# Substitutions in a minibinder against an SHSP domain-containing protein

The target is an SHSP domain-containing protein.

Target sequence: MDVVESERNYVLTVEVPGVSSKDIRVEVSDQKLTVMGMRRAWKVSAFSNESIMSYHKREITQGPYQITWPLPTNVNKDRVSAEFVEGFLQIIVPKL

Starting binder sequence: SPSRVIEIKPKEPAVLLLTQAFLAMQHLSPRRRMERLFDLYYRILDEAEEFTEELEREMLEEFERQAEEFPPEYRRDFREFRREFRRRARRRRQ

A model of the two together, with the target as the first chain:
Amino acid sequence: MDVVESERNYVLTVEVPGVSSKDIRVEVSDQKLTVMGMRRAWKVSAFSNESIMSYHKREITQGPYQITWPLPTNVNKDRVSAEFVEGFLQIIVPKL
Amino acid sequence: SPSRVIEIKPKEPAVLLLTQAFLAMQHLSPRRRMERLFDLYYRILDEAEEFTEELEREMLEEFERQAEEFPPEYRRDFREFRREFRRRARRRRQ
Repeated sequence: MDVVESERNYVLTVEVPGVSSKDIRVEVSDQKLTVMGMRRAWKVSAFSNESIMSYHKREITQGPYQITWPLPTNVNKDRVSAEFVEGFLQIIVPKL
Repeated sequence: SPSRVIEIKPKEPAVLLLTQAFLAMQHLSPRRRMERLFDLYYRILDEAEEFTEELEREMLEEFERQAEEFPPEYRRDFREFRREFRRRARRRRQ
């Protein structure tokens, strides 16, 4: 996760490869911003000698994805926004 | 104090480019940042395969956010660019 400070904002960029926006949750509390989600990946498996001649492709959850960012004291929590483009989540945290 | 869930909105890829380019230019003078930024807005307008009203709206929303980052003496330049950009955008969609 990258955090860049500009004159009016903190801008957080989170790389979320293989994650759909519907599998991501962004929450803001008095003291922190939390990004949560589930990664999905395809796994090719061989389970027996017969299975070596065939491959199974299945979607598996690779585990929860959580990042917490302590909020600076000079932010407008009511105007936080989040936007998603394939593989990237961008969060804008305005300053007061 | 309860937490609040932030709605995640889809964004046009070109608008993410505008945000990333702006952040990458923070070491430049305000005037050079403005000039580079305006050039990028026109390049997207000219080069987009399809320049929709939704793309224009999202670009202008980002434009306003970026304009707030500049010292007040640049307000006229941003206002003039906005007017001309909107004029060209209407022509592009015809």

Every structure and binding effect described here is a computational prediction, not a measurement.

## Mutant 1: K9->R

K9->R is predicted to render the binder no more or less sticky toward the target. Lysine and arginine at this loop position both form backbone hydrogen bonds with target A82 and F84, and both carry a positive charge. The starting design remains the running best.

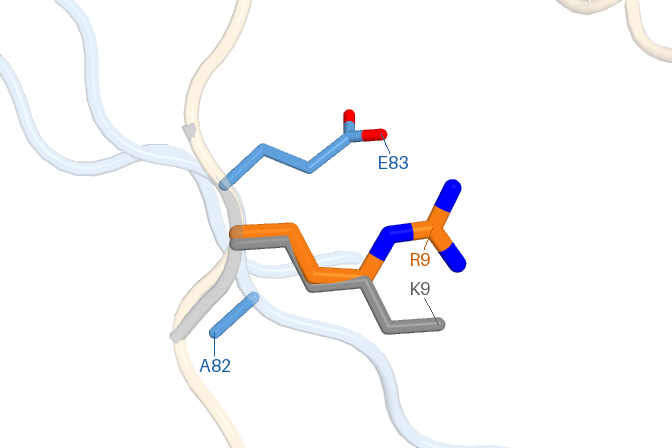
K9->R, with the old side chain gray, the new one orange, and target A82 and E83 blue. Here and below, any dashes link polar atoms that lie close in one sampled model; the text follows the consensus of the predictions, so the two can differ.

## Mutant 2: E7->L and L16->K

With E7->L and L16->K applied, predicted binding is greatly reduced. Binder E7 only grazes target A82, whereas L16, in the first helix, rests against target V85 and Q90. The mutant cannot be placed reliably on the target. A charge beside the nonpolar valine is a plausible cause, although neither substitution is tested alone.

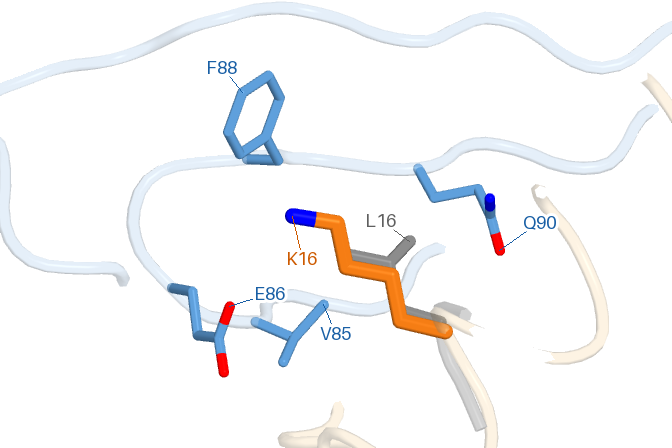
L16->K beside target V85, E86, F88 and Q90.

## Mutant 3: K11->R and Q26->D

With K11->R and Q26->D, the computed affinity falls steeply. Binder K11 forms a salt bridge with target E83, touches V85 and hydrogen-bonds to the F84 backbone, while binder Q26 scarcely reaches target S6. Although arginine preserves the charge, no dependable complex emerges, and either substitution could be responsible.

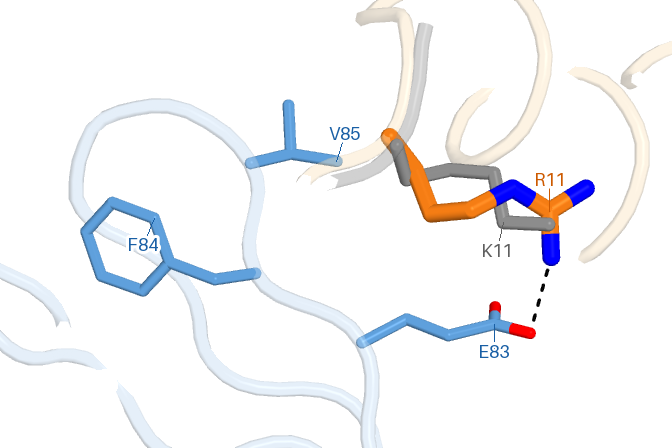
K11->R with target E83, F84 and V85.

## Mutant 4: K9->W

The K9->W form is predicted to perform far worse than the running best. Binder K9 engages target A82 and F84 through its backbone, and with tryptophan the binding mode becomes uncertain. Those contacts do not explain the loss, though the bulky ring or the missing charge may matter.

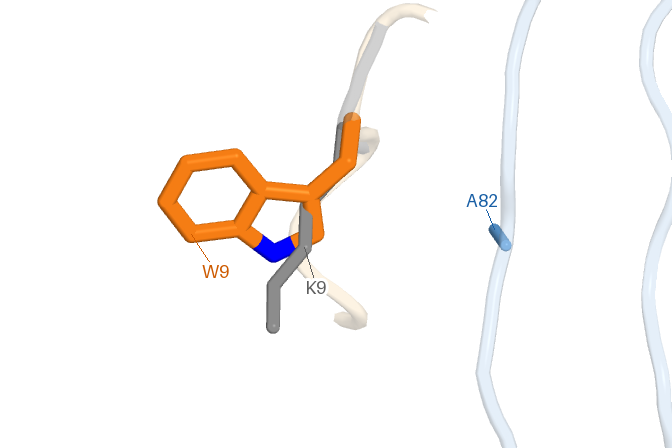
K9->W near target A82.

## Mutant 5: P10->L and T19->R

Judged against the running best, P10->L with T19->R confers improved predicted binding. In the binder's loop, P10 hardly meets target F84, but leucine packs against it. In the first helix, T19 merely rests on target Q90, whereas arginine hydrogen-bonds to Q90, lies against I92 and forms a salt bridge with E83.

Binder K11 loses its own bridge to target E83 and its contact with V85. The new nonpolar packing and polar bonds together appear to outweigh that cost, and both substitutions are carried forward.

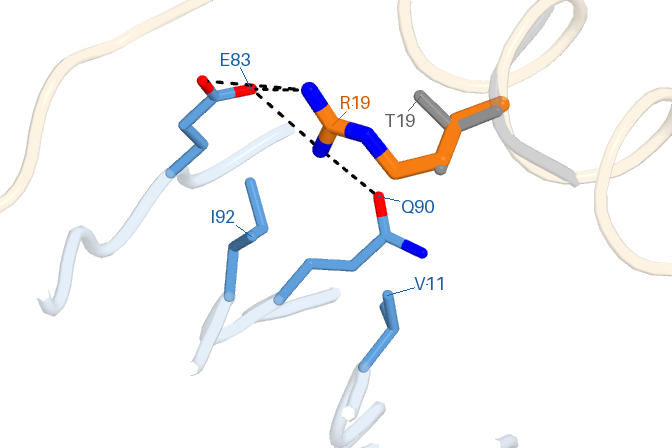
T19->R among target V11, E83, Q90 and I92.

## Mutant 6: F22->R

F22->R is predicted to render the binder much less sticky toward the target. Binder F22 only brushes target S6, so direct contact does not explain why the mutant lacks a well-defined bound position. The ring may instead support the packing of the first helix, a role that arginine would fill poorly.

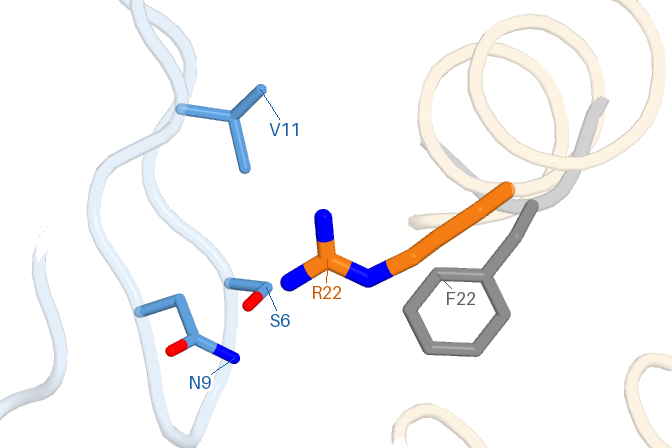
F22->R laid onto the earlier design's pose, near target S6, N9 and V11.

## Mutant 7: K9->F and P13->L

With K9->F and P13->L applied, modelled binding is sharply reduced. Binder K9 pairs with the backbone of target A82 and F84, and P13, in the first helix, sits against target V85. The mutant has no trustworthy placement. The result echoes the earlier aromatic substitution at position 9, but losing the rigid proline could also contribute.

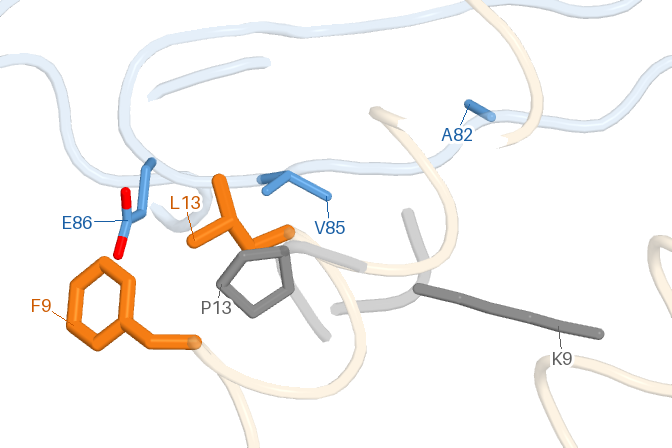
K9->F and P13->L overlaid on the earlier design's pose, with target A82, V85 and E86.

## Mutant 8: S1->H and S3->Q

With S1->H and S3->Q, the predicted affinity stays about where it was. Histidine replaces the hydrogen bond from binder S1 to target D30 with simple packing. Glutamine gives up the bond from binder S3 to target E27 and only skims the surface. These terminal hydrogen bonds seem to contribute little, and the running best is unchanged.

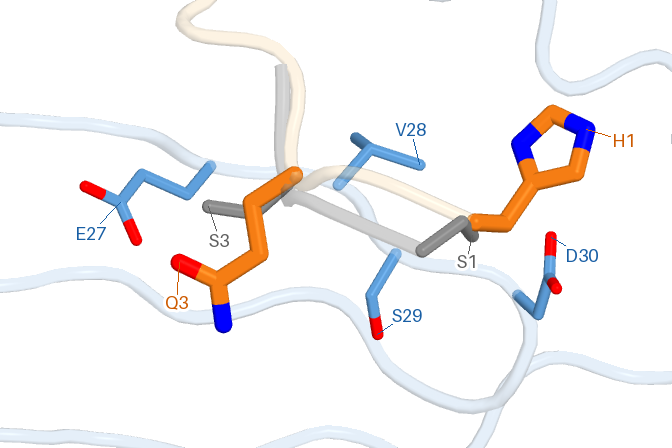
S1->H and S3->Q along target E27, V28, S29 and D30.

## Mutant 9: R4->I

The R4->I form is expected to perform on a par with the running best. Isoleucine loses the arginine's hydrogen bond to the backbone of target K77 and its contact with D78, but retains the main-chain bond to target V28. The arginine side chain thus appears dispensable in this design, although the substitution is not adopted.

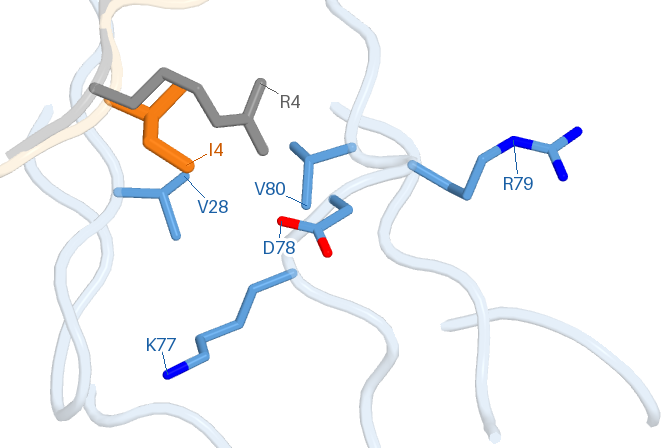
R4->I beside target V28 and K77 through V80.

## Mutant 10: K9->R

Judged against the running best, which now contains L10 and R19, K9->R confers improved computed binding. The backbone hydrogen bonds to target A82 and F84 are the same before and after, so the contacts do not explain the gain. Since this substitution is neutral in the starting design, its effect may depend on the surrounding sequence. R9 is carried forward.

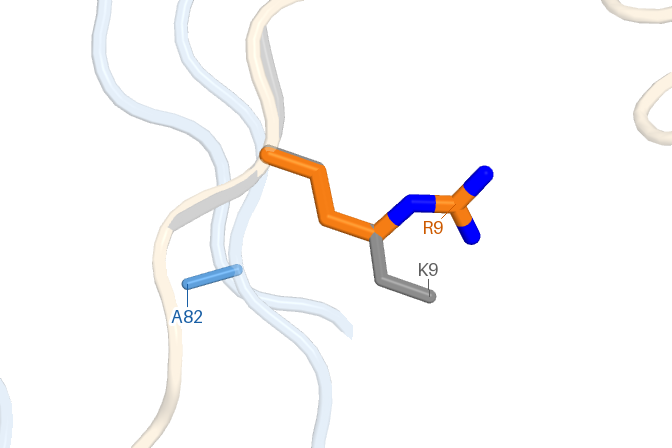
K9->R next to target A82.

## Mutant 11: R4->L and L16->Q

R4->L and L16->Q are predicted to leave the binder far less sticky. Binder R4 contacts target V28, K77 and D78, and binder L16 nestles against target V85, F88 and Q90. No reliable arrangement is found for the mutant. Because position 4 tolerates isoleucine, suspicion falls on the polar glutamine in a largely nonpolar site, though its effect is not isolated.

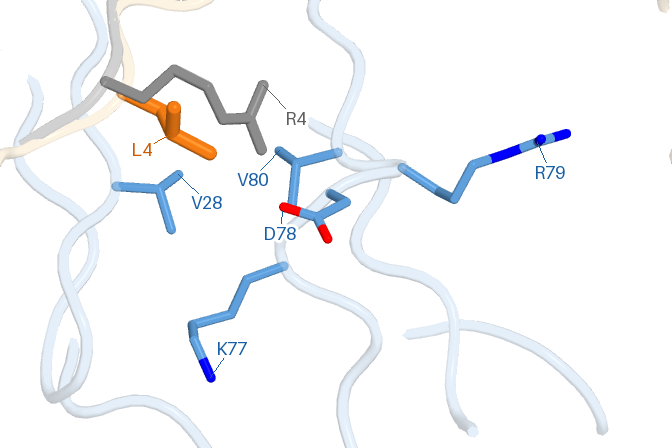
R4->L with target V28 and K77 through V80.

## Mutant 12: V5->P and Q26->L

With V5->P and Q26->L applied, predicted binding is greatly enhanced. Binder L26 settles against target S6, which glutamine scarcely reaches. Binder V5 leans on target E27, whereas proline only grazes V26 and E27. Elsewhere, binder R4 trades packing on target D78 for V28, and binder Q20 gains a hydrogen bond to target Q90.

Proline may hold the loop in a shape suited to the target's strand, and leucine may improve the local fit. Their contributions cannot be separated, and both are carried forward.

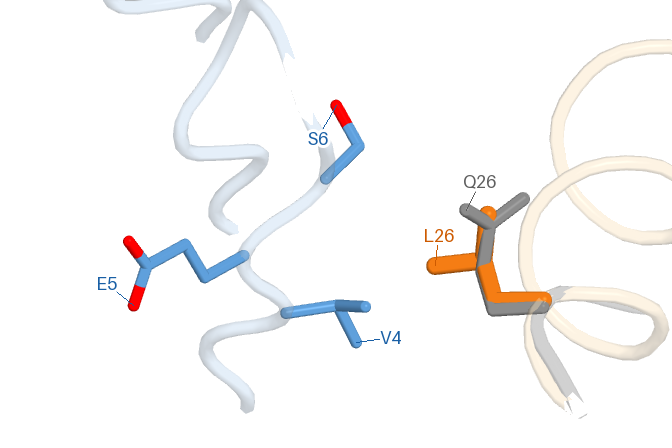
Q26->L beside target V4, E5 and S6.

## Mutant 13: I6->L and E69->T

With I6->L and E69->T, the modelled affinity falls heavily. Binder I6 pairs with the backbone of target V26 and fits among V26, V28, V80, S81 and A82. Binder E69, in the third helix, hydrogen-bonds to target S6 and N9 and the backbone of E7 and R8. The mutant's position is unresolved. Leucine's different branching, threonine's shorter reach or both could be responsible.

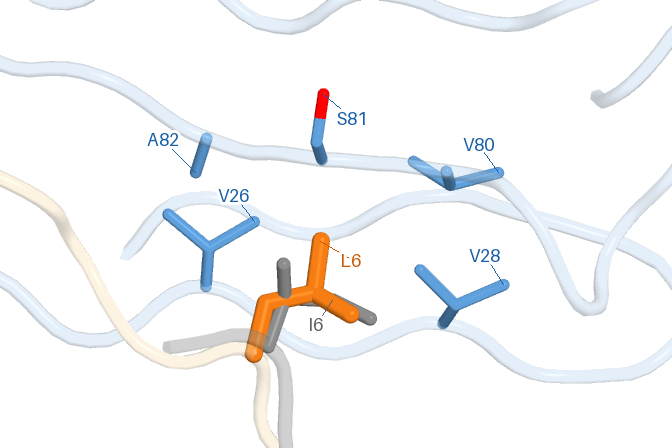
I6->L among target V26, V28, V80, S81 and A82.

## Mutant 14: R4->M and P13->Y

The form with R4->M and P13->Y is predicted to perform far worse than the running best. Binder R4 engages target V28 and K77, and binder P13 touches target V85, but the mutant yields no credible complex. Tyrosine may be too large for the proline's place, although methionine also removes arginine's hydrogen-bonding group.

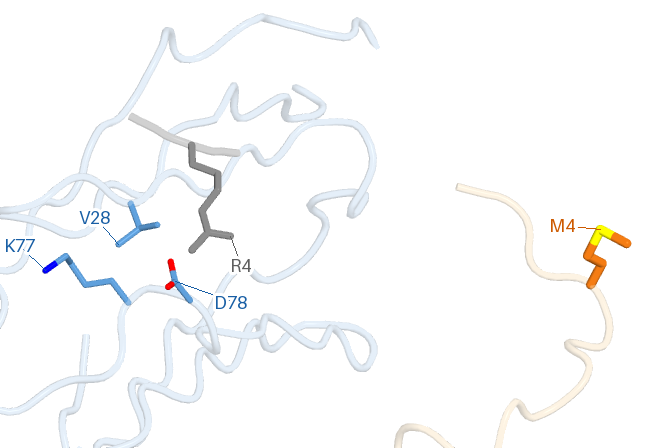
R4->M superimposed on the earlier design's pose, with target V28, K77 and D78.

## Mutant 15: E69->R

Judged against the running best, E69->R confers greatly diminished predicted binding. The binder's glutamate hydrogen-bonds along target S6 through N9, and with arginine no bound geometry is established. The likely reason is that a compact, negative acceptor becomes a long, positive donor beside target R8, which is itself positive.

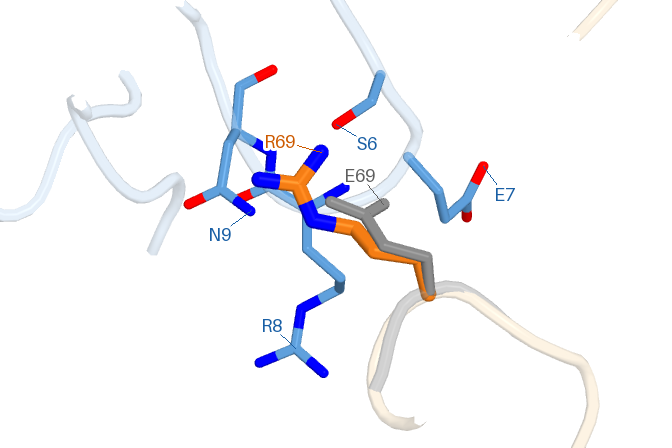
E69->R laid onto the earlier design's pose, beside target S6, E7, R8 and N9.

## Mutant 16: I8->V and L23->M

I8->V and L23->M are predicted to render the binder less sticky. Binder I8 reaches target I24, V26, F84 and L89, while the shorter valine keeps only L89. Binder M23 preserves leucine's contacts with target V4 and V11, which suggests that underfilling at position 8 is the larger problem.

Binder I6 also loses target A82, binder P13 moves from target V85 to E86, and binder Q20 releases target Q90.

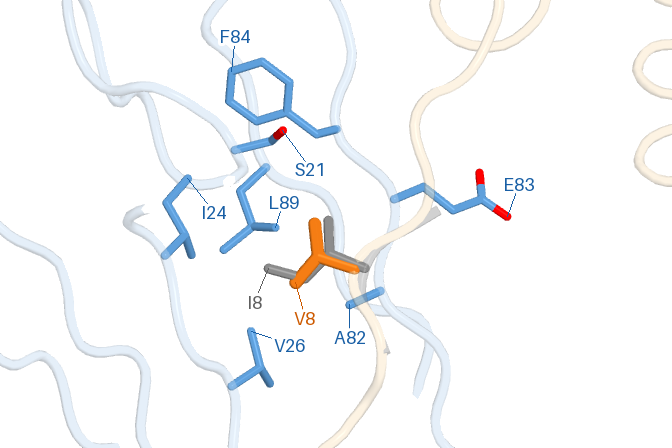
I8->V with target residues including I24, V26, F84 and L89.

## Mutant 17: I6->F and L10->P

With I6->F and L10->P applied, computed binding is strongly reduced. Phenylalanine keeps the contacts of binder I6 and adds target E27, while the restored proline largely loses target F84. Binder I8 gains target A82 and E83, and binder R4 exchanges packing on target V28 for a salt bridge with D78.

Extra contacts do not guarantee a better fit. The ring may crowd its site, and the missing leucine may cost useful packing.

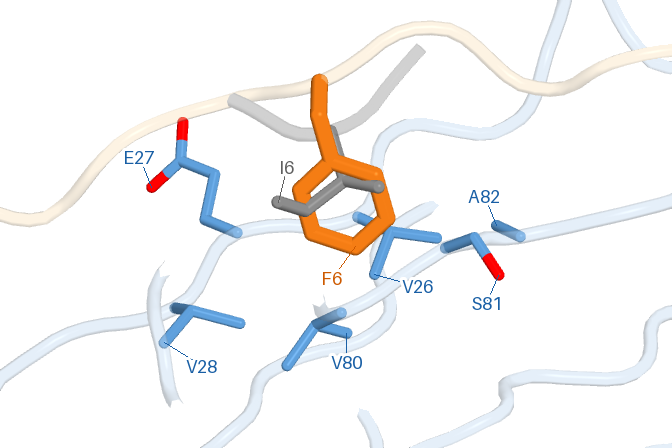
I6->F between target V26 through V28 and V80 through A82.

## Mutant 18: S1->Y and R4->W

With S1->Y and R4->W, the predicted affinity falls sharply. Tyrosine loses serine's hydrogen bond to target D30, and tryptophan retains only the backbone bond to target V28. The binder shifts, with P13 leaving target V85 and Q20 losing target Q90. Since both positions tolerate other replacements, the large aromatic groups may be displacing the loop.

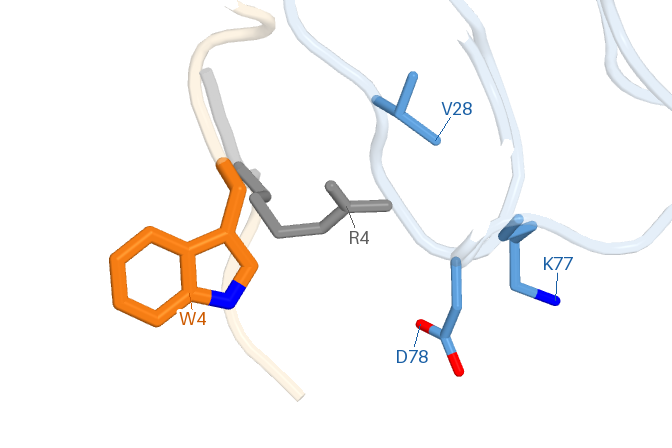
R4->W near target V28, K77 and D78.

## Mutant 19: K11->R and E69->S

The form with K11->R and E69->S is expected to perform far worse than the running best. Binder K11 lies against target E83 and pairs with the F84 backbone, while binder E69 holds target S6 through N9. The mutant cannot be positioned with confidence. Serine is probably too short to replace glutamate, but K11->R, never tested alone, may share the blame.

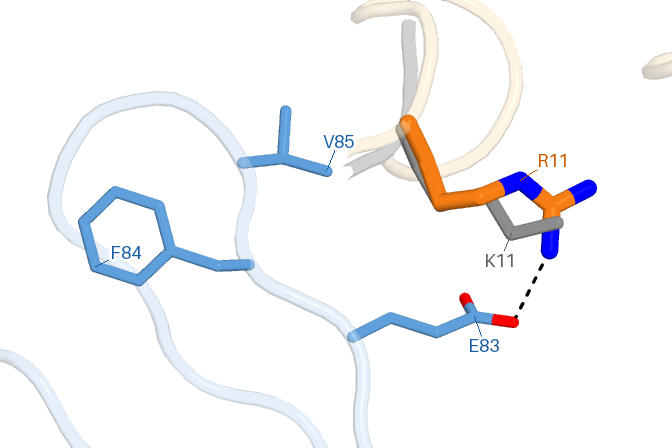
K11->R alongside target E83, F84 and V85.

## The final design

The overall best carries V5->P, K9->R, P10->L, T19->R and Q26->L. It is predicted to bind far better than the starting design, and its interface is modelled with confidence.

Final binder sequence: SPSRPIEIRLKEPAVLLLRQAFLAMLHLSPRRRMERLFDLYYRILDEAEEFTEELEREMLEEFERQAEEFPPEYRRDFREFRREFRRRARRRRQ

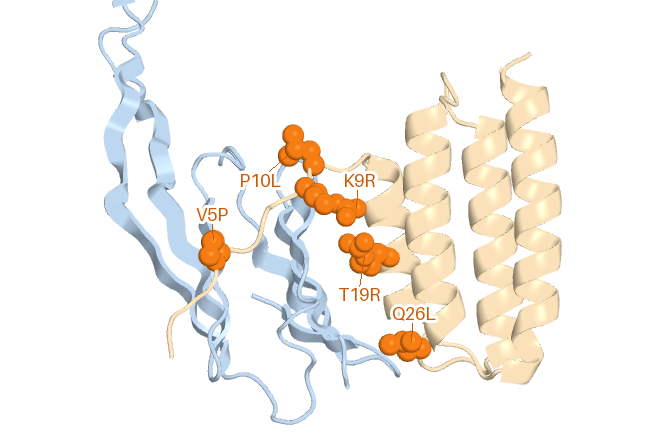
The whole final complex, with the target pale blue, the binder pale orange and the side chains that differ from the start as orange spheres.

## What this target wants from a binder

The predictions favor a loop whose backbone pairs with target V26 and V28 through binder positions 6 and 4, and with target A82 and F84 through positions 9 and 11. Aliphatic side chains cover the nonpolar surface along these strands: isoleucine at binder positions 6 and 8, and leucine at 10. Position 9 fares best with arginine, and proline at 5 is favored together with leucine at 26.

On the binder's helices, the favored arrangement has compact P13 and nonpolar L16 against target V85, and nonpolar L23 against target V4 and V11. Positive R19 and R65 pair with target E83, and Q20 hydrogen-bonds to target Q90. Position 69 favors glutamate, facing target S6 through N9.

The clearest things to avoid are tryptophan at binder position 9 and arginine at 22 or 69. Paired substitutions also argue, less directly, against polar residues at 16, larger residues at 13, shorter ones at 69, arginine at 11, reshaping the isoleucines at 6 and 8, and bulky aromatics at 1 and 4.